# An antibody Fv against a HEPN domain protein, change by change

The starting design was an antibody Fv that sat across several helices and two loops of its target, a HEPN domain-containing protein from Enterobacterales. All structures and binding outcomes here were computed predictions, and none was measured experimentally.

Target sequence: MSIKGKDFVSAAKSCLDSGTESGLRSAISRAYYAFYHETCGILTHCPPTTHDGVVEYLTKDARRKNEPFEFIALVQLGAVLKQQKMQRKRADYKLDETISASEAITSIAVVERMLAKIEEMKAKAA

Starting design: VH: QVQLVQSGAEVKKPGASVKVSCKASGYTFTSDIIEWVRQAPRQGLEWMGEIFTDTGRTRLNQKFKDRVTMTRDTSTSTVYMELSSLRSEDTAVYYCARYFSRRRADYWGQGTLVTVSS VL: DIVMTQTPLSLSVTPGQPASISCRSSQSLSIFGVDGSLYWYLHKPGQPPQLLIYEVSKRQSGVPDRFSGSGSGTDFTLKISRVEAEDVGVYYCMQTLGNSYTFGGGTKVEIK

A model of the two together, with the target as the first chain:
């Protein structure tokens, strides 16, 4: 049995609970990857691509019409994925910037809502 | 058992500085974020800032940007908040508190009264 | 800074009766439909503040279930289903979305 993208939420919460700046940054990063992997896991017509490419696919690519999901739902996933990707880039690479506990808490909460949205989308499409 | 023990009450004149200490025990000090909150008489709570005890980096309320310094000493498990250029409106009880997360209990210091009077 | 406005400023309650405290923010605390940057504290005289509710609606460990939080966007509420004598004090909401955390002005709860 393999690890699933959503399993990274538990890791994110553990990192948050560490009470360290590096833990806050790791929490944001793990939450992003939970969302990224679960999002990629529902797409069947997205060509191999980068993280930015997945965002572009969800929001602009005509091929997304072949996915069994409403356009507005895909656009919403893309918008949130883009914002979370920017936060992850801050957490992973902007070492001079300070990250607050509130930012990490918010990133996890947003990702949890989006994972629930993905489950709702899958249930509708079944 | 987790404790945050603050230094004692202080009386200061306008223009002076005060340095309040907050000694932590009962947990790993370098895995923490310590918040500073104050309350002036008959007023509400006011967040002053926080310090990451692992790195010593801080986030400060912009209101205090030029007057507050937060530091820590890992060898004594102690954080410090220093407020300079004191004014009478800085008369308050100053609290340190551990950053809350759902796996940590809510822990606060006992408070330190700082009185600024001419 | 995000301004937090609490109403009422004070509340006098008969023991056993409900109480409700409102907190409004000067800007939305929602991020993509998620509200989590709102906390409730109780400050009793002679004691440090204590956390009651975190992330809008989650009760801190050891807080009785008569306390509940709700709300979204700019409007948040703390409810006490049956006020007890030990609940006397000043209640504060606090937001953590902004660069600086800010508290509401407080609501004093007293027993009639």
């Amino acid at each position: 049995m393999s690890i699933k993208g959503k399993d990274f939420v538990s890791a994110a919460k553990s990192c948050l609970d560490s009470g360290t700046e590096s833990g806050l940054r790791s929490a944001i990063s793990r939450a992003y990857y939970a969302f990224y992997h679960e999002t990629c896991g529902i797409l069947t017509h997205c060509p191999p691509t980068t993280h930015d490419g997945v965002v572009e696919y969800l929001t602009k690519d005509a091929r997304r019409k072949n996915e069994p999901f409403e356009f507005i739902a895909l656009v919403q996933l893309g918008a949130v994925l883009k914002q979370q990707k920017m936060q992850r880039k801050r957490a992973d690479y902007k070492l001079d910037e300070t990250i607050s506990a509130s930012e990490a808490i918010t990133s996890i909460a947003v990702v949890e809502r989006m994972l629930a949205k993905i489950e709702e989308m899958k249930a509708k499409a079944a | 058992q987790v404790q945050l023990v603050q230094s004692g009450a202080e009386v200061k004149k306008p223009g002076a500085s005060v340095k309040v200490s907050c000694k932590a025990s009962g947990y790993t000090f370098t895995s923490d974020i310590i918040e500073w909150v104050r309350q002036a008489p008959r007023q509400g709570l006011e967040w002053m800032g926080e310090i990451f005890t692992d790195t010593g980096r801080t986030r400060l309320n912009q209101k205090f940007k030029d007057r507050v310094t937060m530091t820590r000493d890992t060898s004594t498990s102690t954080v410090y908040m220093e407020l300079s250029s004191l004014r009478s409106e800085d008369t308050a009880v100053y609290y340190c508190a551990r950053y809350f997360s759902r796996r940590r209990a809510d822990y606060w210091g006992q408070g330190t009264l700082v009185t600024v009077s001419s | 800074d995000i301004v937090m406005t609490q109403t009422p400023l004070s509340l006098s309650v008969t023991p056993g009766q409900p109480a409700s405290i409102s907190c409004r923010s000067s800007q939305s605390l929602s991020i993509f439909g998620v509200d989590g940057s709102l906390y409730w504290y109780l400050h009793k005289p002679g004691q440090p503040p204590q956390l009651l509710i975190y992330e809008v609606s989650k009760r801190q460990s050891g807080v009785p279930d008569r306390f509940s939080g709700s709300g979204s966007g700019t409007d948040f509420t703390l409810k006490i289903s049956r006020v007890e004598a030990e609940d006397v004090g000043v209640y504060y909401c606090m937001q953590t979305l902004g660069n600086s955390y800010t508290f509401g002005g407080g609501t004093k709860v007293e027993i009639k």

Numbering is sequential along each chain, and residues without a VH or VL label belong to the target.

VH covered the loops, with VH Phe52 against Thr20, Glu21, Leu24 and Thr98, and VH Arg57 reaching Glu21 and the backbone from Leu95 to Glu97. CDR-H3 lay between Asp17 and Ile105. On the helical side, VL Ile31, VL Phe32 and VL Val34 covered a patch including Val80, Ala109 and Val110. This design was the first reference, the running best against which a trial was judged.

## Trial 1

VH Arg102 to Tyr replaced a CDR-H3 residue whose positive charge lay close to Lys13. The change was predicted to be deleterious. The tyrosine packed against Lys13 and Leu16 and removed an apparent repulsion, so the contacts did not explain the loss.

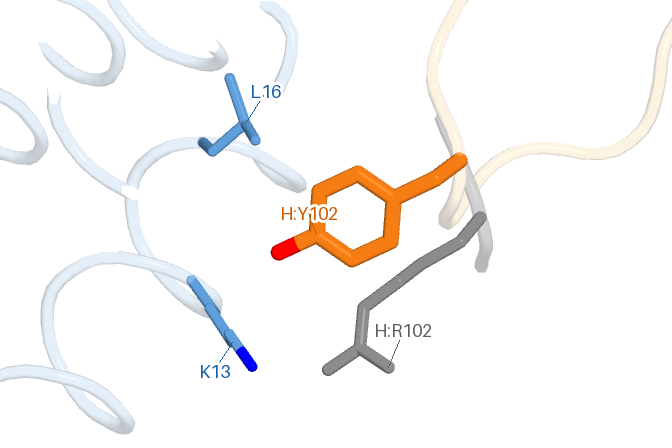
VH Arg102 to Tyr beside Lys13 and Leu16, with the old side chain gray, the new one orange and target residues blue. The close-ups each come from a single predicted structure, whose polar contacts are dashed; the text counts only contacts that most of the models share.

## Trial 2

VH Arg57 to Met and VH Arg59 to His were made together in CDR-H2. The first arginine had a salt bridge to Glu21 and hydrogen bonds along Leu95 to Thr98; the second rested on Thr98 and Ser100. The variant scored far below the reference and could not be placed reliably on the target. Losing that polar network was a plausible cause, though the two changes could not be separated.

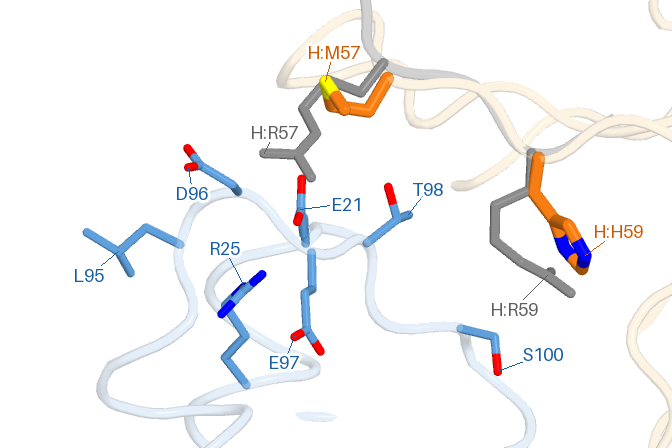
VH Arg57 to Met and VH Arg59 to His, overlaid on the earlier pose near Glu21, Thr98 and Ser100.

## Trial 3

VL Tyr39 to Val shortened a CDR-L1 side chain that only grazed Ile105. This was predicted to be strongly deleterious, and no dependable pose emerged. So slight a contact hardly explained it; the ring may have supported the binder's own loops.

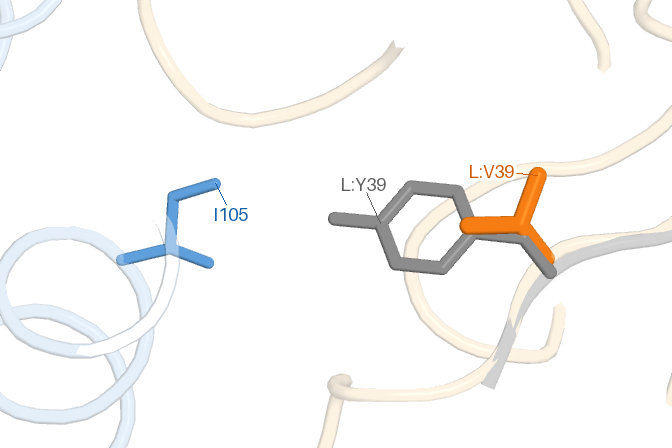
VL Tyr39 to Val near Ile105, with the variant overlaid on the earlier pose.

## Trial 4

VH Ser31 to Gln lengthened a CDR-H1 residue that brushed Ser18, Gly19 and Thr20. It was predicted to be neutral and was not kept. The glutamine remained just as peripheral. Elsewhere, VH Arg104 lost its hydrogen bonds to the target backbone and VL Glu55 lost its packing on Ile105, at no evident net cost.

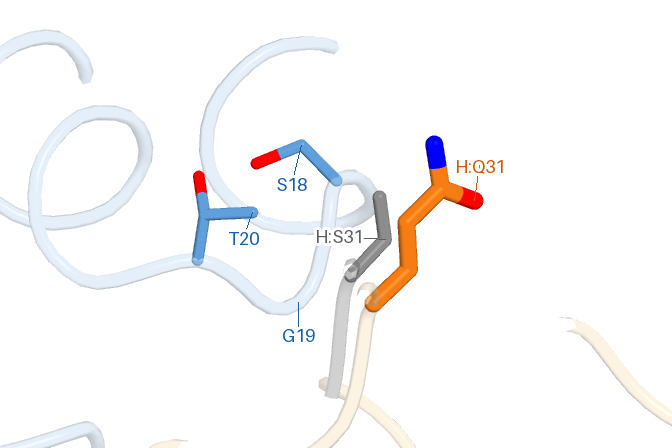
VH Ser31 to Gln beside Ser18, Gly19 and Thr20.

## Trial 5

VH Asp32 to Gly in CDR-H1 was paired with VH Tyr99 to Trp in CDR-H3. The aspartate had a main-chain hydrogen bond with Gly19, and the tyrosine lay against Ala101 and Ile105. The pair was predicted to be beneficial, and the variant became the reference.

Both new residues preserved those contacts. Around them, VH Ser31 gained a hydrogen bond to the Ser18 backbone, VH Arg102 met Leu16, and the VL Phe32 backbone bonded to Arg113, while VH Arg103 and VH Arg104 lost interactions with Asp17. A larger ring and a more flexible backbone may have let the Fv settle better, but neither change could be credited alone.

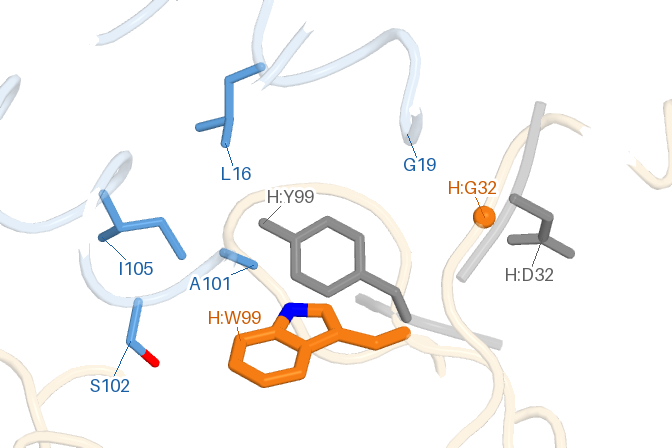
VH Tyr99 to Trp and VH Asp32 to Gly with Leu16, Gly19, Ala101 and Ile105.

## Trial 6

VH Ser31 to Gln came with VH Thr58 to His. The serine now bonded to the Ser18 backbone, while the threonine only skimmed Thr98. The variant scored level with the reference and was set aside. Both replacements made marginal contact, suggesting that the serine's hydrogen bond was dispensable.

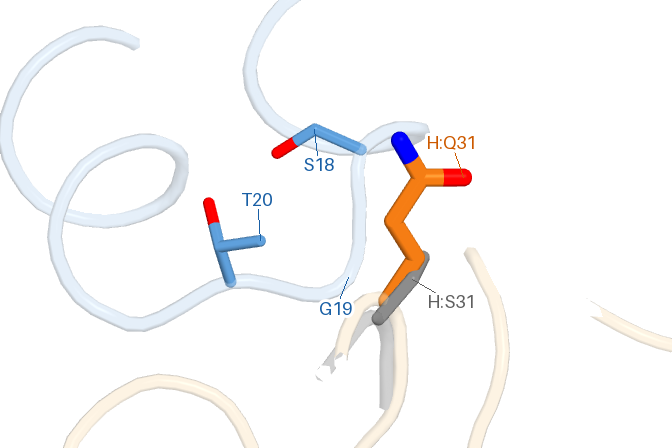
VH Ser31 to Gln near Ser18, Gly19 and Thr20.

## Trial 7

VH Arg102 to Tyr was repeated, with the arginine now against Leu16 and still near Lys13. It scored below the reference. Tyrosine kept the Leu16 contact, but VH Trp99 lost its packing on Ala101 and VH Ser101 its hydrogen bond to Asp17. With tyrosine disfavored in both backgrounds, an effect on the shape of CDR-H3 seemed possible.

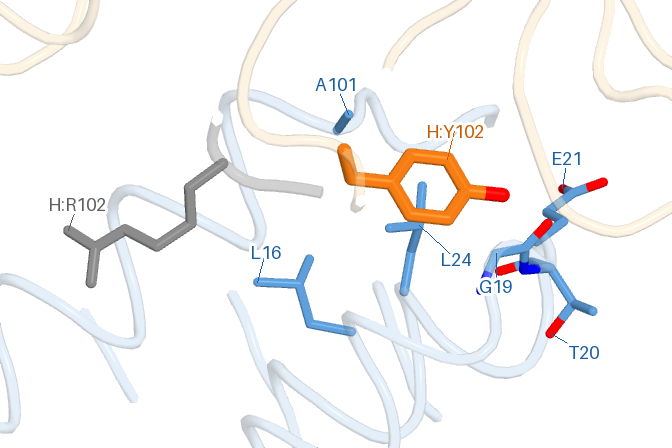
VH Arg102 to Tyr, with the old binder overlaid on the new pose near Leu16, Leu24 and Ala101.

## Trial 8

VL Phe32 to Ser and VL Val34 to Met altered CDR-L1. The phenylalanine covered Val80, Gln83 and Val110, and the valine touched Ala109, Val110 and Arg113. Together they were predicted to be strongly deleterious. Serine hydrogen-bonded to Gln83 but no longer packed on Val80, while methionine kept the valine's partners. A small polar group probably replaced the ring poorly on this largely hydrophobic patch, although the longer methionine may have contributed.

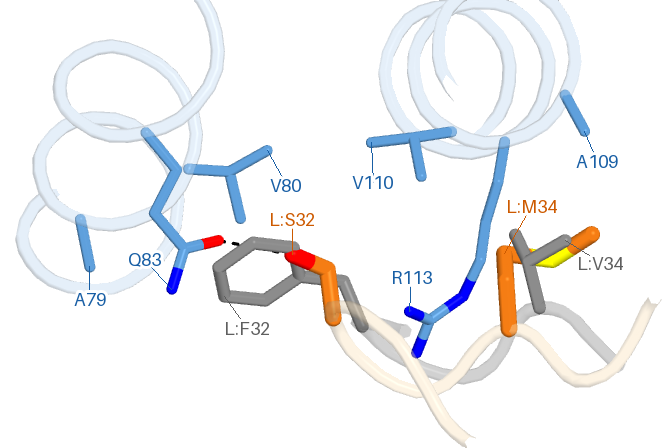
VL Phe32 to Ser and VL Val34 to Met among Val80, Gln83, Ala109, Val110 and Arg113.

## Trial 9

VL Thr96 to His changed a CDR-L3 residue that hydrogen-bonded to Ser102 through both backbone and side chain. The variant scored below the reference. Histidine made both bonds and added packing on Ser102, so the contacts offered no clear reason.

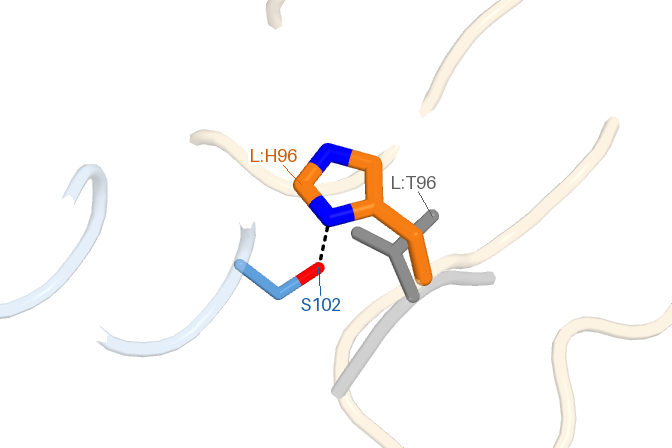
VL Thr96 to His beside Ser102.

## Trial 10

VH Ser101 to Gly was combined with VL Ser37 to Thr. The former serine hydrogen-bonded to Asp17, and the latter lightly touched Thr106. The combination was predicted to be neutral and was not carried forward. Glycine lost the bond and merely grazed Ile105, and threonine stayed marginal. New packing of VH Phe100 on Gly19 may have compensated.

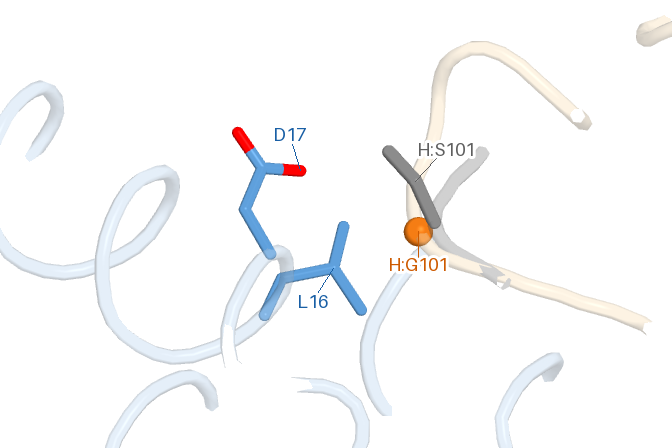
VH Ser101 to Gly near Leu16 and Asp17.

## Trial 11

VH Arg57 to Tyr was made with VH Thr58 to Ala. The arginine, though close to Arg25, held Glu21 and the backbone of Leu95, Asp96 and Glu97; the threonine scarcely met Thr98. This variant scored far below the reference. Tyrosine only brushed Glu21 and Thr98, and alanine had no persistent contact. The likelier cause was the loss of the arginine's charge and multiple hydrogen bond donors.

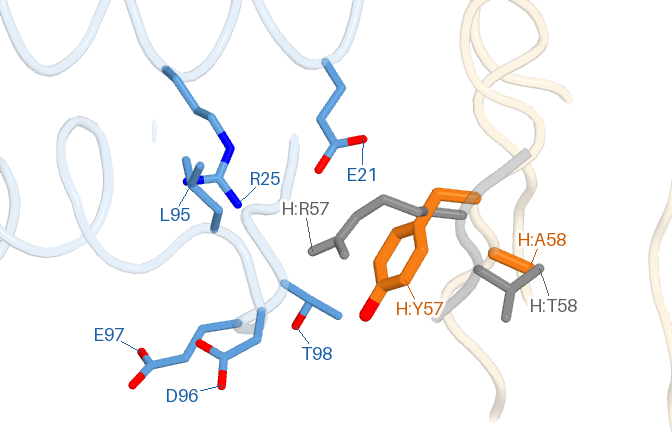
VH Arg57 to Tyr and VH Thr58 to Ala with Glu21, Arg25 and Leu95 to Thr98.

## Trial 12

VH Arg57 to Ser changed that same partner of Glu21 and the loop backbone, this time alone. It was predicted to be deleterious. Serine hydrogen-bonded to Glu21, but the salt bridge and backbone bonds were gone. Arginine's reach and charge apparently outweighed any repulsion from Arg25.

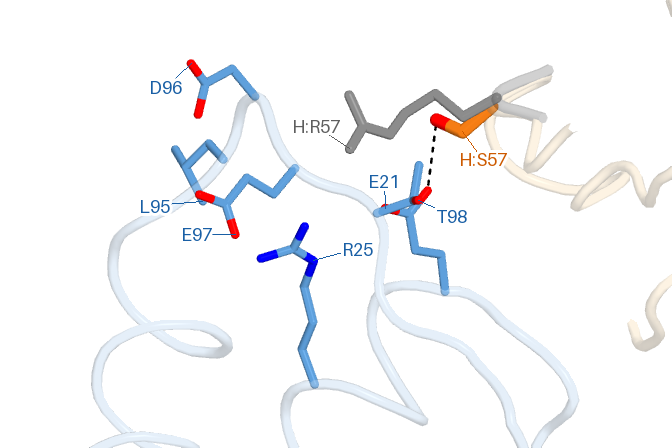
VH Arg57 to Ser with Glu21, Arg25 and Leu95 to Thr98.

## Trial 13

VH Phe52 to Lys exchanged the CDR-H2 ring lying on Glu21 and Leu24 for a flexible cation. The variant scored far below the reference, with no trustworthy placement on the target. Although Glu21 offered an opposite charge, the spot probably needed a flat, nonpolar surface against Leu24.

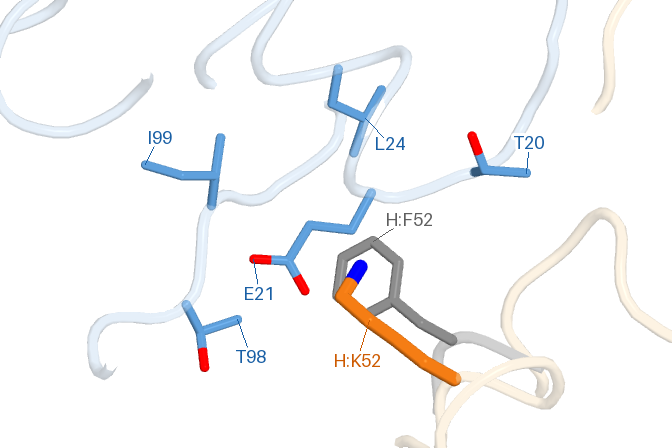
VH Phe52 to Lys, overlaid on the earlier pose near Thr20, Glu21, Leu24 and Thr98.

## Trial 14

VH Arg57 to Leu was paired with VL Ile31 to Val. The arginine linked Glu21 with the loop backbone, and the isoleucine rested on Thr106 and Val110. The pair was predicted to be strongly deleterious. Valine kept both partners, whereas leucine hardly reached Glu21, and VH Asp54 lost a hydrogen bond to the Glu21 backbone. The missing polar network again looked like the main cause, though a cost from valine could not be excluded.

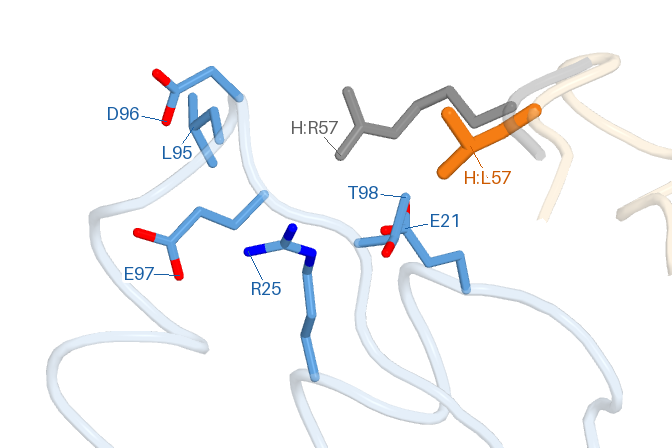
VH Arg57 to Leu with Glu21, Arg25 and Leu95 to Thr98.

## Trial 15

VL Gly36 to Thr added a side chain at a CDR-L1 position with no consistent target contact. The variant scored above the reference and replaced it. Threonine hydrogen-bonded to Thr106, and VL Glu55 packed against Ile105, while VL Phe32 gave up its contacts with Val110 and Arg113. The gain plausibly came from giving the Thr106 hydroxyl a short polar partner.

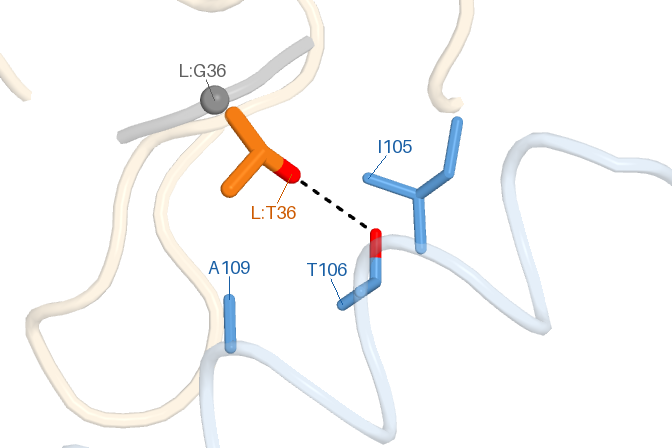
VL Gly36 to Thr beside Ile105, Thr106 and Ala109.

## Trial 16

VH Gly32 to Asp and VH Trp99 to Tyr restored two starting residues. The glycine bonded to the Gly19 backbone, and the tryptophan by now touched Leu16, Leu24 and Ala101. The reversal scored far below the reference. Aspartate kept the main-chain bond, but tyrosine packed only on Ala101, and VH Ser31 lost its bond to Ser18. This suggested that the indole's reach to both leucines mattered, although the positions had again changed together.

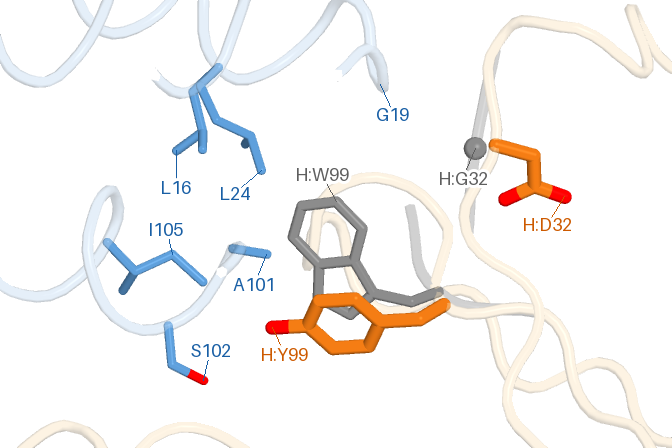
VH Trp99 to Tyr and VH Gly32 to Asp with Leu16, Gly19, Leu24 and Ala101.

## Trial 17

VH Asp54 to Ser came with VH Phe100 to Tyr. The aspartate lay against Thr20, and the phenylalanine just reached Asp17. The pair was predicted to be neutral, and the reference stood. Both contacts persisted, suggesting that neither the lost charge nor the added hydroxyl mattered much.

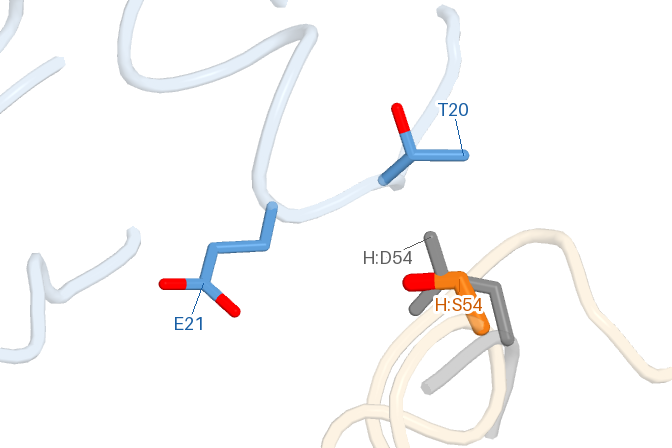
VH Asp54 to Ser beside Thr20 and Glu21.

## The final design and what the target wants

The best design came from trial 15 and carried VH Asp32 to Gly, VH Tyr99 to Trp and VL Gly36 to Thr. It scored far above the start, with a confidently predicted interface.

Final design: VH: QVQLVQSGAEVKKPGASVKVSCKASGYTFTSGIIEWVRQAPRQGLEWMGEIFTDTGRTRLNQKFKDRVTMTRDTSTSTVYMELSSLRSEDTAVYYCARWFSRRRADYWGQGTLVTVSS VL: DIVMTQTPLSLSVTPGQPASISCRSSQSLSIFGVDTSLYWYLHKPGQPPQLLIYEVSKRQSGVPDRFSGSGSGTDFTLKISRVEAEDVGVYYCMQTLGNSYTFGGGTKVEIK

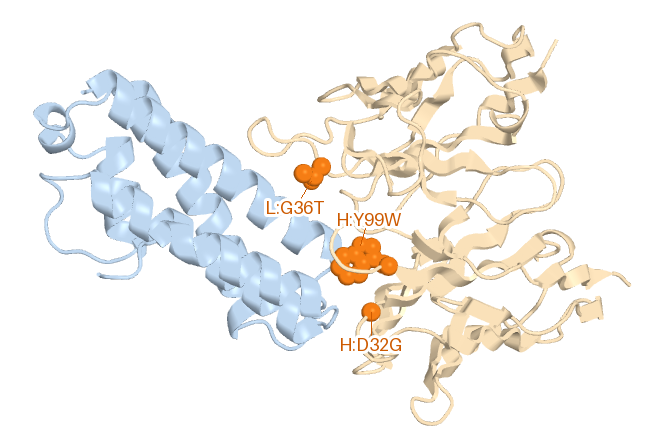
The final complex, with the target pale blue, the binder pale orange and side chains that differ from the start as orange spheres.

The predictions favored arginine at VH 57, long and charged enough to engage both Glu21 and the backbone around Asp96, beside an aromatic VH Phe52 on Leu24. They favored tryptophan at VH 99, spanning Leu16, Leu24 and Ala101, together with glycine at VH 32. On the helical side, they preferred hydrophobic VL Phe32 and VL Val34 over Val80 and Val110, and small hydroxyl-bearing VL Thr36 and VL Thr96 for Thr106 and Ser102.

They argued against uncharged replacements at VH 57, lysine at VH 52, tyrosine at VH 102, histidine at VL 96 and valine at VL 39. Peripheral positions such as VH 31, VH 54 and VL 37 tolerated the changes tried, without predicted gain.